The target is an HTH_3 family transcriptional regulator protein from Flavobacteriaceae, possibly a single domain of it.

Target sequence: MGKFDKSSDVATDMIFKFIKDRMKEKQITQFELAEMIGINESTLIRNFKKETAMPLATYLKICGALELRPYLIPAEADKNYMQRMFFN

Starting nanobody, numbered sequentially along the chain: QVQLQESGGGLVQPGGSLRLSCAASGSISDMNILGWYRQDPGKGRELVALILKVGTTYYAGSVKGRFTISRDNAKNTVYLEMSSLKPEDTAVYYCNAIKRIGEHVRESFWGQGTQVTVSS

Backbone model:
Amino acid sequence: MGKFDKSSDVATDMIFKFIKDRMKEKQITQFELAEMIGINESTLIRNFKKETAMPLATYLKICGALELRPYLIPAEADKNYMQRMFFN
Amino acid sequence: QVQLQESGGGLVQPGGSLRLSCAASGSISDMNILGWYRQDPGKGRELVALILKVGTTYYAGSVKGRFTISRDNAKNTVYLEMSSLKPEDTAVYYCNAIKRIGEHVRESFWGQGTQVTVSS
């Protein structure tokens, strides 16, 4: 087990929960989401169960379909840094 | 079994507008997804717009803000209002309907297509 395996697994769970909550908010089913992003529903289901790794491209298409903008924020970022990112 | 028939295509100058219609032989109210795709000769079909059963819409980036998809369940018809047309929009436009009929099973229905040509 590598150094970051547990944190990656936990972060994946948090991301998938957020995605599923967003799907509920927008009333988009797993069937519809799979069709929107052009993959089989069974593939999407296996990705969400972590039975197969979700490709980065799939994750980004999901974000686009659900009107989510994924950002990477440095762990050392503070409140002033975040304000500069969003209030240029 | 549902049959789809597109109409409203034609030749238009850049900057012009067209309204495409897609008449269905049966009810579209229970379709999970209705959409428009387009295709250039020798290439695959490209998604243009979708409308979900609950009314949520999605547009390809290249057409967002210029095209509007809508549905009229009473008339069993799907529309694509196209404005500010560009030569790049030249394609055969296809109507598509998708219905879930079981776990992991779907039916997909396609029209025959209508030609849109944007040329100066």
């Amino acid at each position: 087990m590598g150094k970051f395996d547990k944190s990656s697994d936990v972060a994946t769970d948090m991301i998938f929960k957020f995605i599923k909550d967003r799907m509920k908010e927008k009333q988009i089913t797993q069937f519809e989401l799979a069709e929107m992003i052009g993959i089989n529903e069974s593939t999407l289901i296996r990705n969400f169960k972590k039975e197969t790794a979700m490709p980065l491209a799939t994750y980004l298409k999901i974000c686009g379909a659900l009107e989510l903008r994924p950002y990477l924020i440095p762990a050392e970022a503070d409140k002033n840094y975040m304000q500069r990112m969003f209030f240029n | 079994q549902v049959q789809l028939q597109e109409s409203g295509g034609g030749l238009v100058q850049p900057g012009g507008s067209l309204r495409l219609s897609c008449a269905a032989s049966g009810s579209i109210s229970d379709m999970n997804i209705l959409g428009w795709y387009r295709q250039d000769p020798g290439k695959g079909r490209e998604l243009v717009a979708l409308i979900l059963k609950v009314g949520t819409t999605y547009y390809a980036g290249s057409v967002k803000g210029r095209f509007t998809i809508s549905r009229d369940n009473a008339k069993n018809t799907v529309y694509l209002e196209m404005s500010s047309l560009k030569p790049e929009d030249t394609a055969v436009y296809y109507c598509n309907a998708i219905k879930r009929i079981g776990e992991h099973v779907r039916e997909s229905f396609w029209g025959q297509g209508t030609q849109v040509t944007v040329s100066s």

Every structure and outcome here comes from computer prediction rather than from a laboratory measurement.

What happens when the binder's CDR2 loop takes two edits, Leu52 to Ala and Tyr58 to Asn? Predicted affinity hardly changes, and the starting design remains the parent sequence. Leu52 lies against the target's Ile28 and Glu32, which the shorter alanine only grazes, while Asn58 keeps the tyrosine's contact with target Met36. New contacts, from binder Asn32 to target Glu32 and from binder Thr56 to target Ile28, may offset the lost bulk.

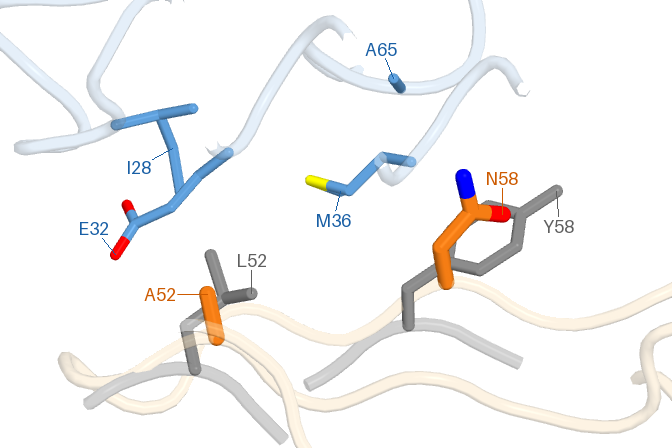
Leu52 to Ala and Tyr58 to Asn near target Ile28, Glu32, Met36 and Ala65, with old side chains gray, new ones orange and target residues blue. Only one of the repeated predictions is pictured each time, with dashes for its possible hydrogen bonds; the description keeps to bonds found in a majority of the models.

How does the binder respond to Asn32 to Ser in CDR1 together with Leu52 to Phe? The complex is predicted to be about as stable as before, so neither edit is kept. Serine touches the target's Phe31 as asparagine does. Phenylalanine retains the leucine's partners and also reaches target Met36, but the wider contact brings this mutant no net benefit.

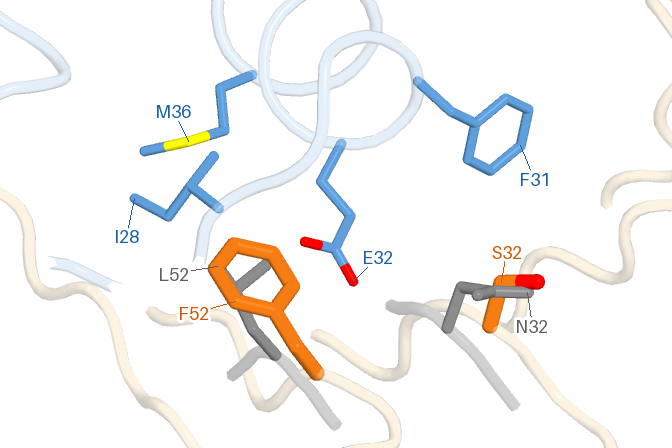
Asn32 to Ser and Leu52 to Phe, with target Ile28, Phe31, Glu32 and Met36.

What about Tyr58 to Ser on its own? Affinity is expected to stay much the same, and the parent sequence stands. The small serine only brushes the target's Met36, where tyrosine rests against it. At this stage the binder apparently depends little on that contact.

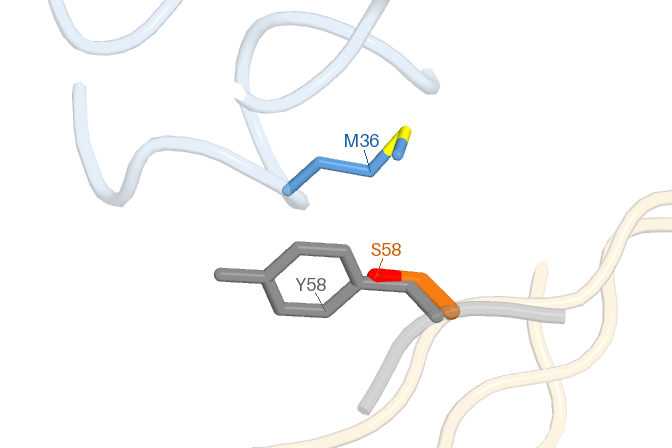
Tyr58 to Ser beside target Met36.

And Tyr58 to Met? This edit is also predicted to be neutral and is set aside. Methionine offers a flexible, nonpolar surface that preserves the contact with target Met36, yet it fares about the same as tyrosine or serine.

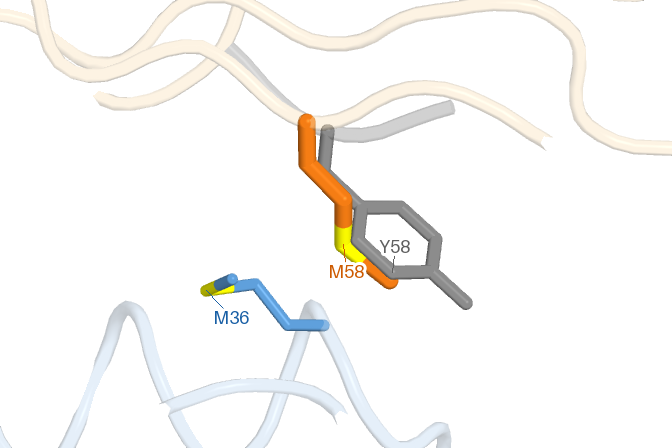
Tyr58 to Met beside target Met36.

What does Leu52 to Gln do? It is predicted to destabilize the complex severely and is dropped. Where leucine meets the target's Ile28 and Glu32, the glutamine mutant has no reliable placement on the target at all. Alanine and phenylalanine are tolerated here in double mutants, so size alone is an unlikely cause. A long polar side chain may be unable to satisfy its amide in this spot.

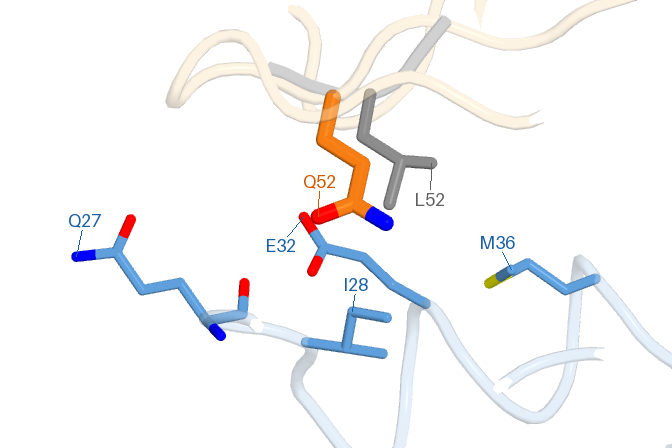
Leu52 to Gln, with target Gln27, Ile28, Glu32 and Met36.

How do Tyr58 to Phe and, in CDR3, Ile101 to Leu work out together? They are expected to enhance affinity, and this mutant becomes the parent sequence. Phe58 still lies against the target's Met36, although binder Leu50 loses its contact there, and position 101 has no consistent partner before or after. Removing the tyrosine hydroxyl could suit a nonpolar patch, but the contacts do not explain the gain, and neither edit is tested alone.

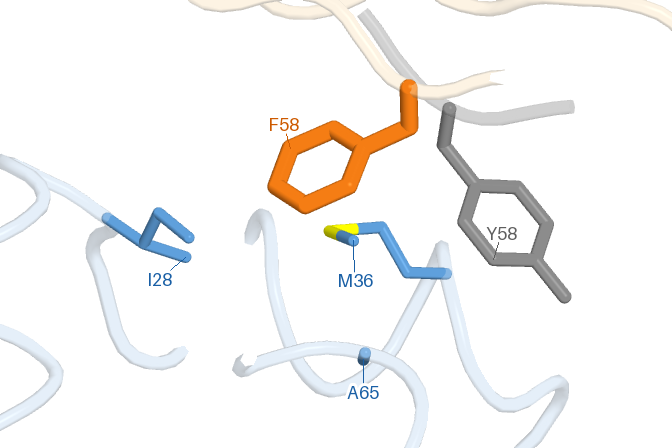
Tyr58 to Phe, with target Ile28, Met36 and Ala65.

What follows from combining Ile33 to Trp in CDR1, Phe58 to Pro, and Arg100 to Lys in CDR3? A large loss of affinity is predicted, and the edits are discarded. In the parent sequence, Ile33 meets the target's Glu32 and Glu35, Phe58 covers its Met36, and Arg100 touches its Phe31 while forming a salt bridge with its Glu41. The mutant cannot be positioned with confidence. Tryptophan may crowd the interface, proline may strain the backbone, or lysine may replace arginine poorly, and these possibilities cannot be separated.

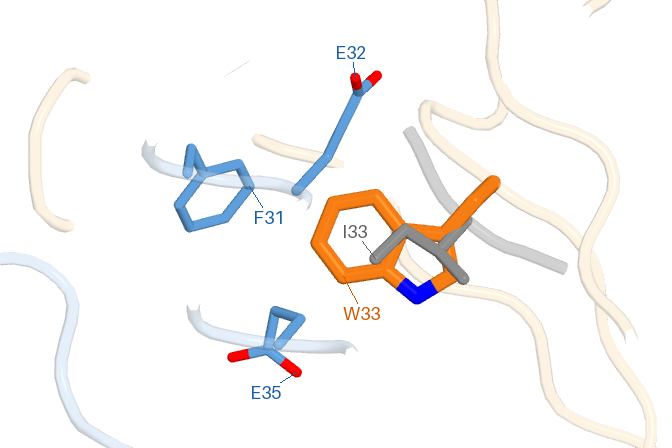
Ile33 to Trp, with target Phe31, Glu32 and Glu35.

What happens with Ile33 to Leu, Leu52 to Asn and Arg100 to Tyr? This trio is predicted to stabilize the complex, and all three edits enter the parent sequence. Leu33 adds the target's Phe31 to the contacts with Glu32 and Glu35. Asn52 stays against target Glu32 and now hydrogen bonds to it and to the backbone of target Gln27. Tyr100 keeps the contact with Phe31 but gives up the salt bridge.

The binder also shifts on the target. Its Tyr37 and Leu50 engage target Glu35 and its Thr56 meets target Ile28, while its Ile98 and Arg106 leave Glu35 and its Asn32 leaves Phe31. Asparagine, shorter than glutamine, may hold its amide at a better distance for hydrogen bonding, though the credit belongs to the three edits jointly.

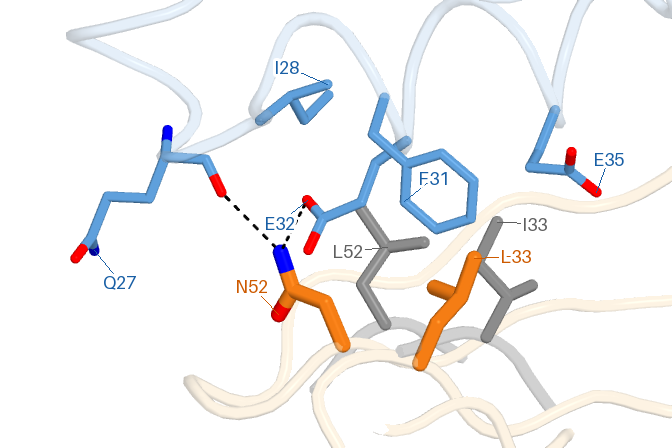
Ile33 to Leu and Leu52 to Asn, with target Gln27, Ile28, Phe31, Glu32 and Glu35.

What is the effect of Leu33 to Asn? It is expected to reduce affinity, so leucine stays. Asparagine gains a hydrogen bond to the target's Glu32 but loses touch with its Phe31 and Glu35. Binder Leu50 also parts from Glu35, and binder Thr56 from target Ile28. Nonpolar contact along this helix seems to be worth more than the added bond, even between acidic residues, whose side chains have hydrocarbon stems.

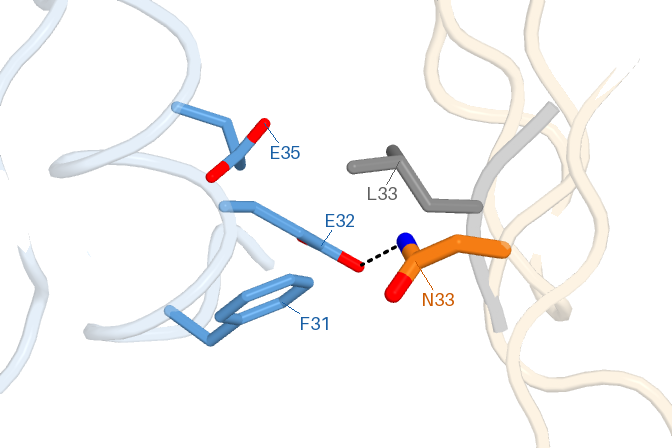
Leu33 to Asn, with target Phe31, Glu32 and Glu35.

How does CDR2 take Thr56 to Gln with Phe58 to Val? The pair is predicted to destabilize the complex greatly and is not retained. In the parent sequence, Thr56 hydrogen bonds to the backbone of target Lys26 and rests on target Ile28, while Phe58 spans the target's Met36 and Ala65. No dependable arrangement emerges for the mutant. Glutamine may be too long to reproduce threonine's bond, or valine too short to cover the patch.

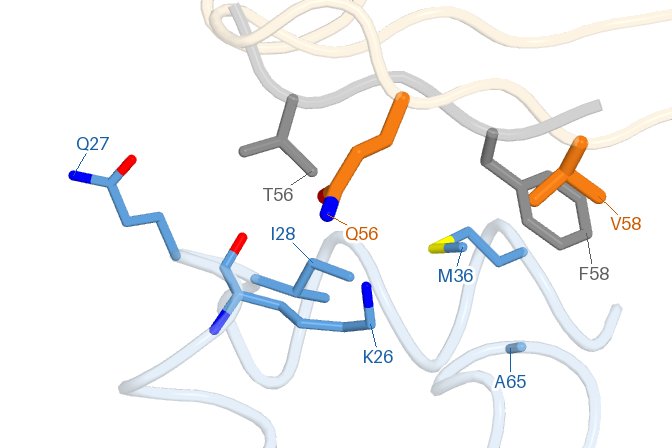
Thr56 to Gln and Phe58 to Val, with target Lys26, Gln27, Ile28, Met36 and Ala65.

What comes of Leu33 to Arg, Asn52 to Gly and Thr56 to Leu? Expected affinity falls sharply, and the parent sequence is unchanged. The mutant's position is too uncertain to show contacts. Glycine and leucine lack the side-chain groups with which Asn52 and Thr56 hydrogen bond to the target, and arginine puts a long, charged chain where leucine fits beside target Phe31. Any of these could contribute.

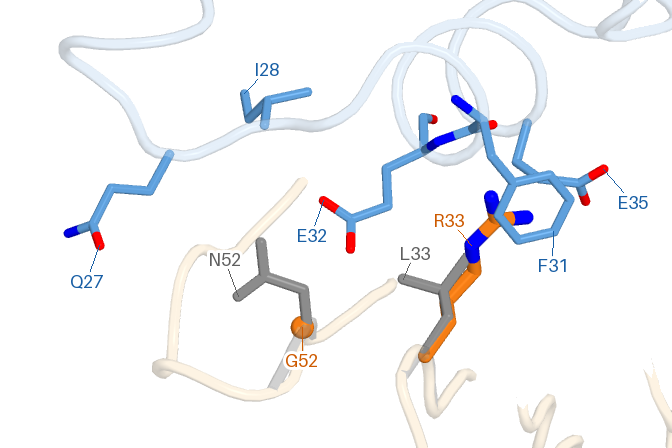
Leu33 to Arg and Asn52 to Gly, overlaid on the parent sequence's pose, with target Gln27, Ile28, Phe31, Glu32 and Glu35.

What if the edits are Thr56 to Tyr and Phe58 to Met? They are predicted to destabilize the complex, and both are left behind. Tyr56 lies along the target's Lys26 and Ile28, but hydrogen bonds to the backbone of target Ala65 instead of Lys26. Met58 keeps target Met36 and loses Ala65. Methionine was neutral against tyrosine earlier, but it now replaces phenylalanine in a shifted pose, so either edit could carry the cost.

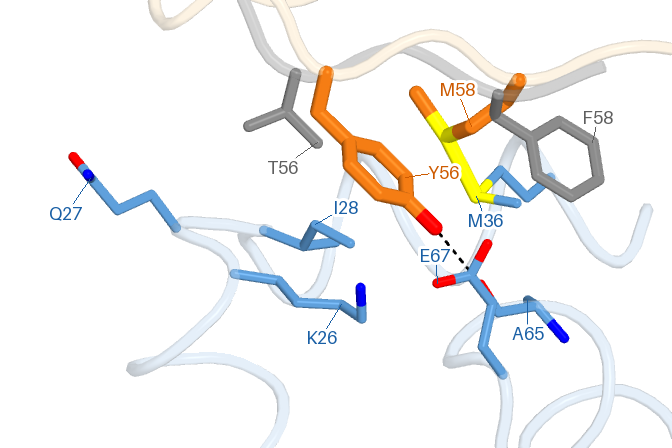
Thr56 to Tyr and Phe58 to Met, with target Lys26, Gln27, Ile28, Met36, Ala65 and Glu67.

What does Arg106 to Asn do in CDR3? Predicted affinity is essentially unchanged, and arginine is retained. Since the shift in pose, Arg106 has formed a salt bridge with the target's Glu41 as well as touching its Phe31. Asparagine keeps only the Phe31 contact, which suggests that the bridge adds little. Water often competes well for charged groups at a protein's surface.

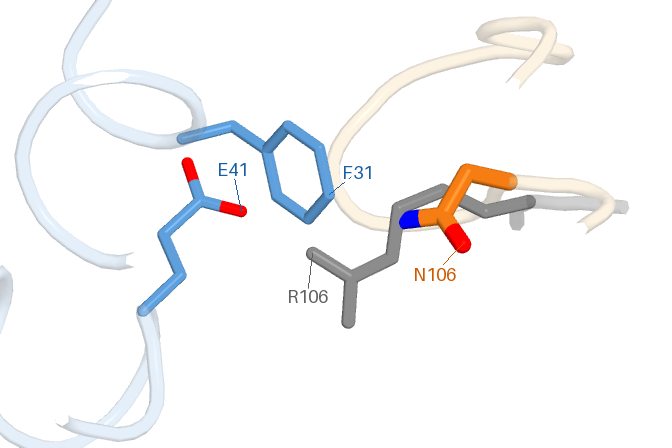
Arg106 to Asn, with target Phe31 and Glu41.

How does the binder fare with Phe58 to Pro and, in CDR3, Ile98 to Val? This mutant is expected to have reduced affinity and goes no further. Pro58 touches the target's Met36 but no longer its Ala65, and Val98 stays on target Phe31. Binder Leu33 and Leu50 both lose target Glu35. Each edit shrinks a nonpolar side chain, so a looser fit is a plausible explanation.

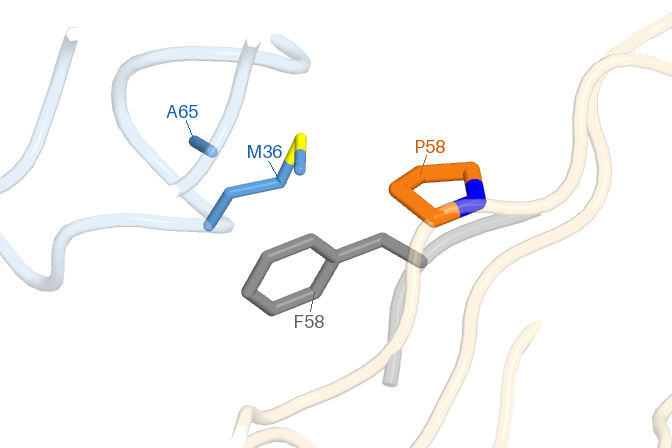
Phe58 to Pro, with target Met36 and Ala65.

What about Val54 to Pro in CDR2? The edit is predicted to stabilize the complex and joins the parent sequence. Proline rests against the target's Gln27 just as valine does. Elsewhere, binder Tyr100 settles against target Glu32, while binder Leu33 leaves target Phe31 and binder Tyr37 and Leu50 leave target Glu35. These exchanges do not obviously explain the gain. Because proline restricts the backbone, it may hold the loop in a shape that suits the hydrogen bonds of nearby Asn52 and Thr56.

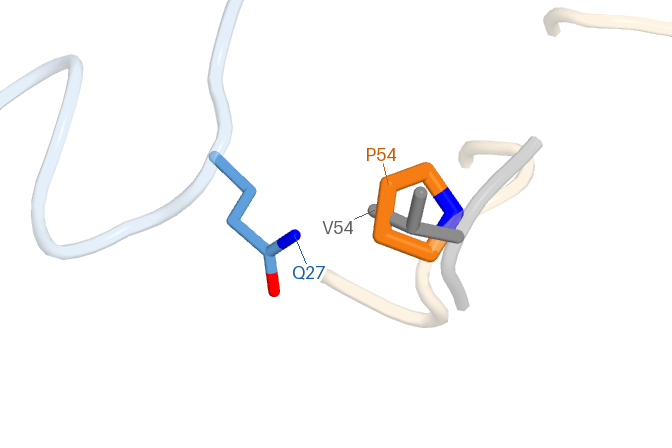
Val54 to Pro beside target Gln27.

What results from Asn52 to Arg, Pro54 to Ala and Tyr100 to Lys? The prediction is a strongly destabilized complex, so none is adopted. The edits remove the asparagine that bonds to the target's Gln27 and Glu32, the proline beside Gln27, and the tyrosine that lies against its Phe31 and hydrogen bonds to Glu32. No trustworthy binding mode remains. Adding positive charge near the target's glutamates evidently does not make up for these losses.

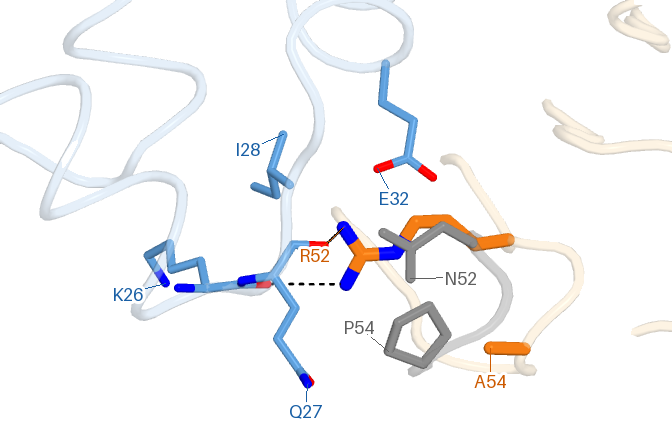
Asn52 to Arg and Pro54 to Ala, with target Lys26, Gln27, Ile28 and Glu32.

How do Leu33 to Asn, Tyr100 to Val and Arg106 to Lys play out? They are expected to reduce affinity greatly, and the parent sequence holds. Asn33 touches the target's Phe31 and hydrogen bonds to its Glu32, Lys106 preserves the salt bridge to its Glu41, and binder Tyr37 regains a bond to its Glu35. However, Val100 has no lasting contact with the target, and binder Phe58 loses target Ala65. The missing tyrosine is a likely contributor, although Asn33 was already unfavorable on its own.

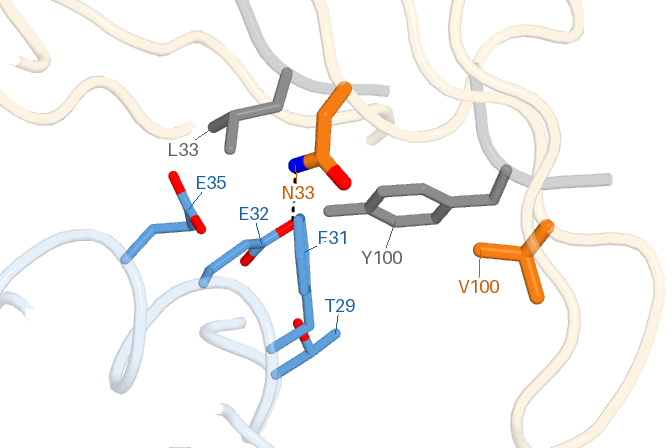
Leu33 to Asn and Tyr100 to Val, with target Thr29, Phe31, Glu32 and Glu35.

And what does Arg106 to Trp do? It is predicted to destabilize the complex substantially and is not kept. Tryptophan still touches the target's Phe31 and replaces the salt bridge to Glu41 with a hydrogen bond. Meanwhile, binder Tyr100 loses its hold on both Phe31 and target Glu32. Since asparagine was tolerated at position 106 without a salt bridge, the likelier cause is that the bulky ring displaces Tyr100.

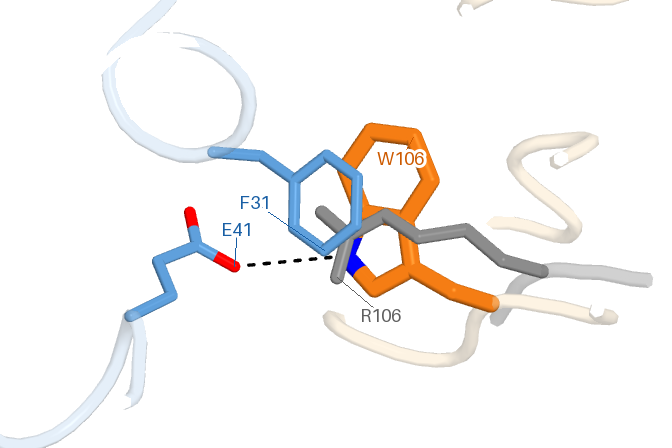
Arg106 to Trp, with target Phe31 and Glu41.

The best design overall is the parent sequence established by Val54 to Pro, which also carries Ile33 to Leu, Leu52 to Asn, Tyr58 to Phe, Arg100 to Tyr and Ile101 to Leu. It is expected to have much higher affinity than the starting nanobody, though its modelled interface is only moderately certain.

Final sequence: QVQLQESGGGLVQPGGSLRLSCAASGSISDMNLLGWYRQDPGKGRELVALINKPGTTFYAGSVKGRFTISRDNAKNTVYLEMSSLKPEDTAVYYCNAIKYLGEHVRESFWGQGTQVTVSS

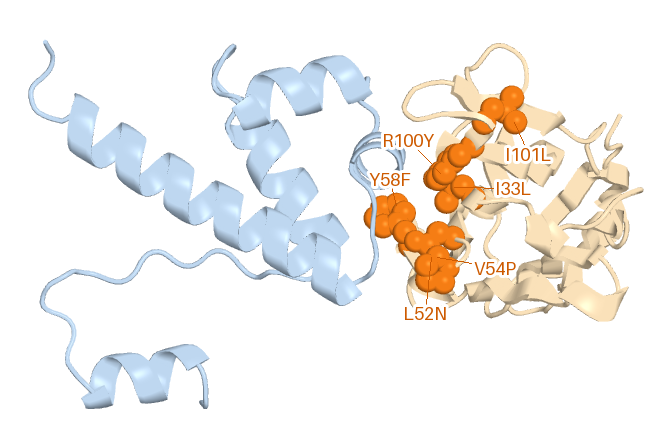
The whole final complex, with the target pale blue, the binder pale orange and side chains that differ from the start as orange spheres.

For this target, the predictions favor a CDR2 that fits closely along the stretch from Lys26 to Ile28. That means short polar side chains at binder positions 52 and 56, asparagine and threonine, bonding to the target's backbone, with a rigid proline between them at 54. They also favor nonpolar cover of the target's Met36 and Ala65, supplied by binder Phe58 with help from Leu50 at Met36. Around the target's Phe31 and Glu32, the preferred binder residues are leucine at 33, isoleucine at 98 and a tyrosine at 100 that offers both a ring and a hydrogen bond. Several of these preferences rest on combined edits.

Charge pairing looks secondary: the salt bridge from binder Arg106 to target Glu41 appears dispensable, and the one from framework Lys64 to target Glu67 is untested. The predictions argue against glutamine at 52, asparagine at 33 and tryptophan at 106. With less certainty about the individual edits, they also disfavor combinations that replace Thr56, shrink Phe58 or remove Tyr100.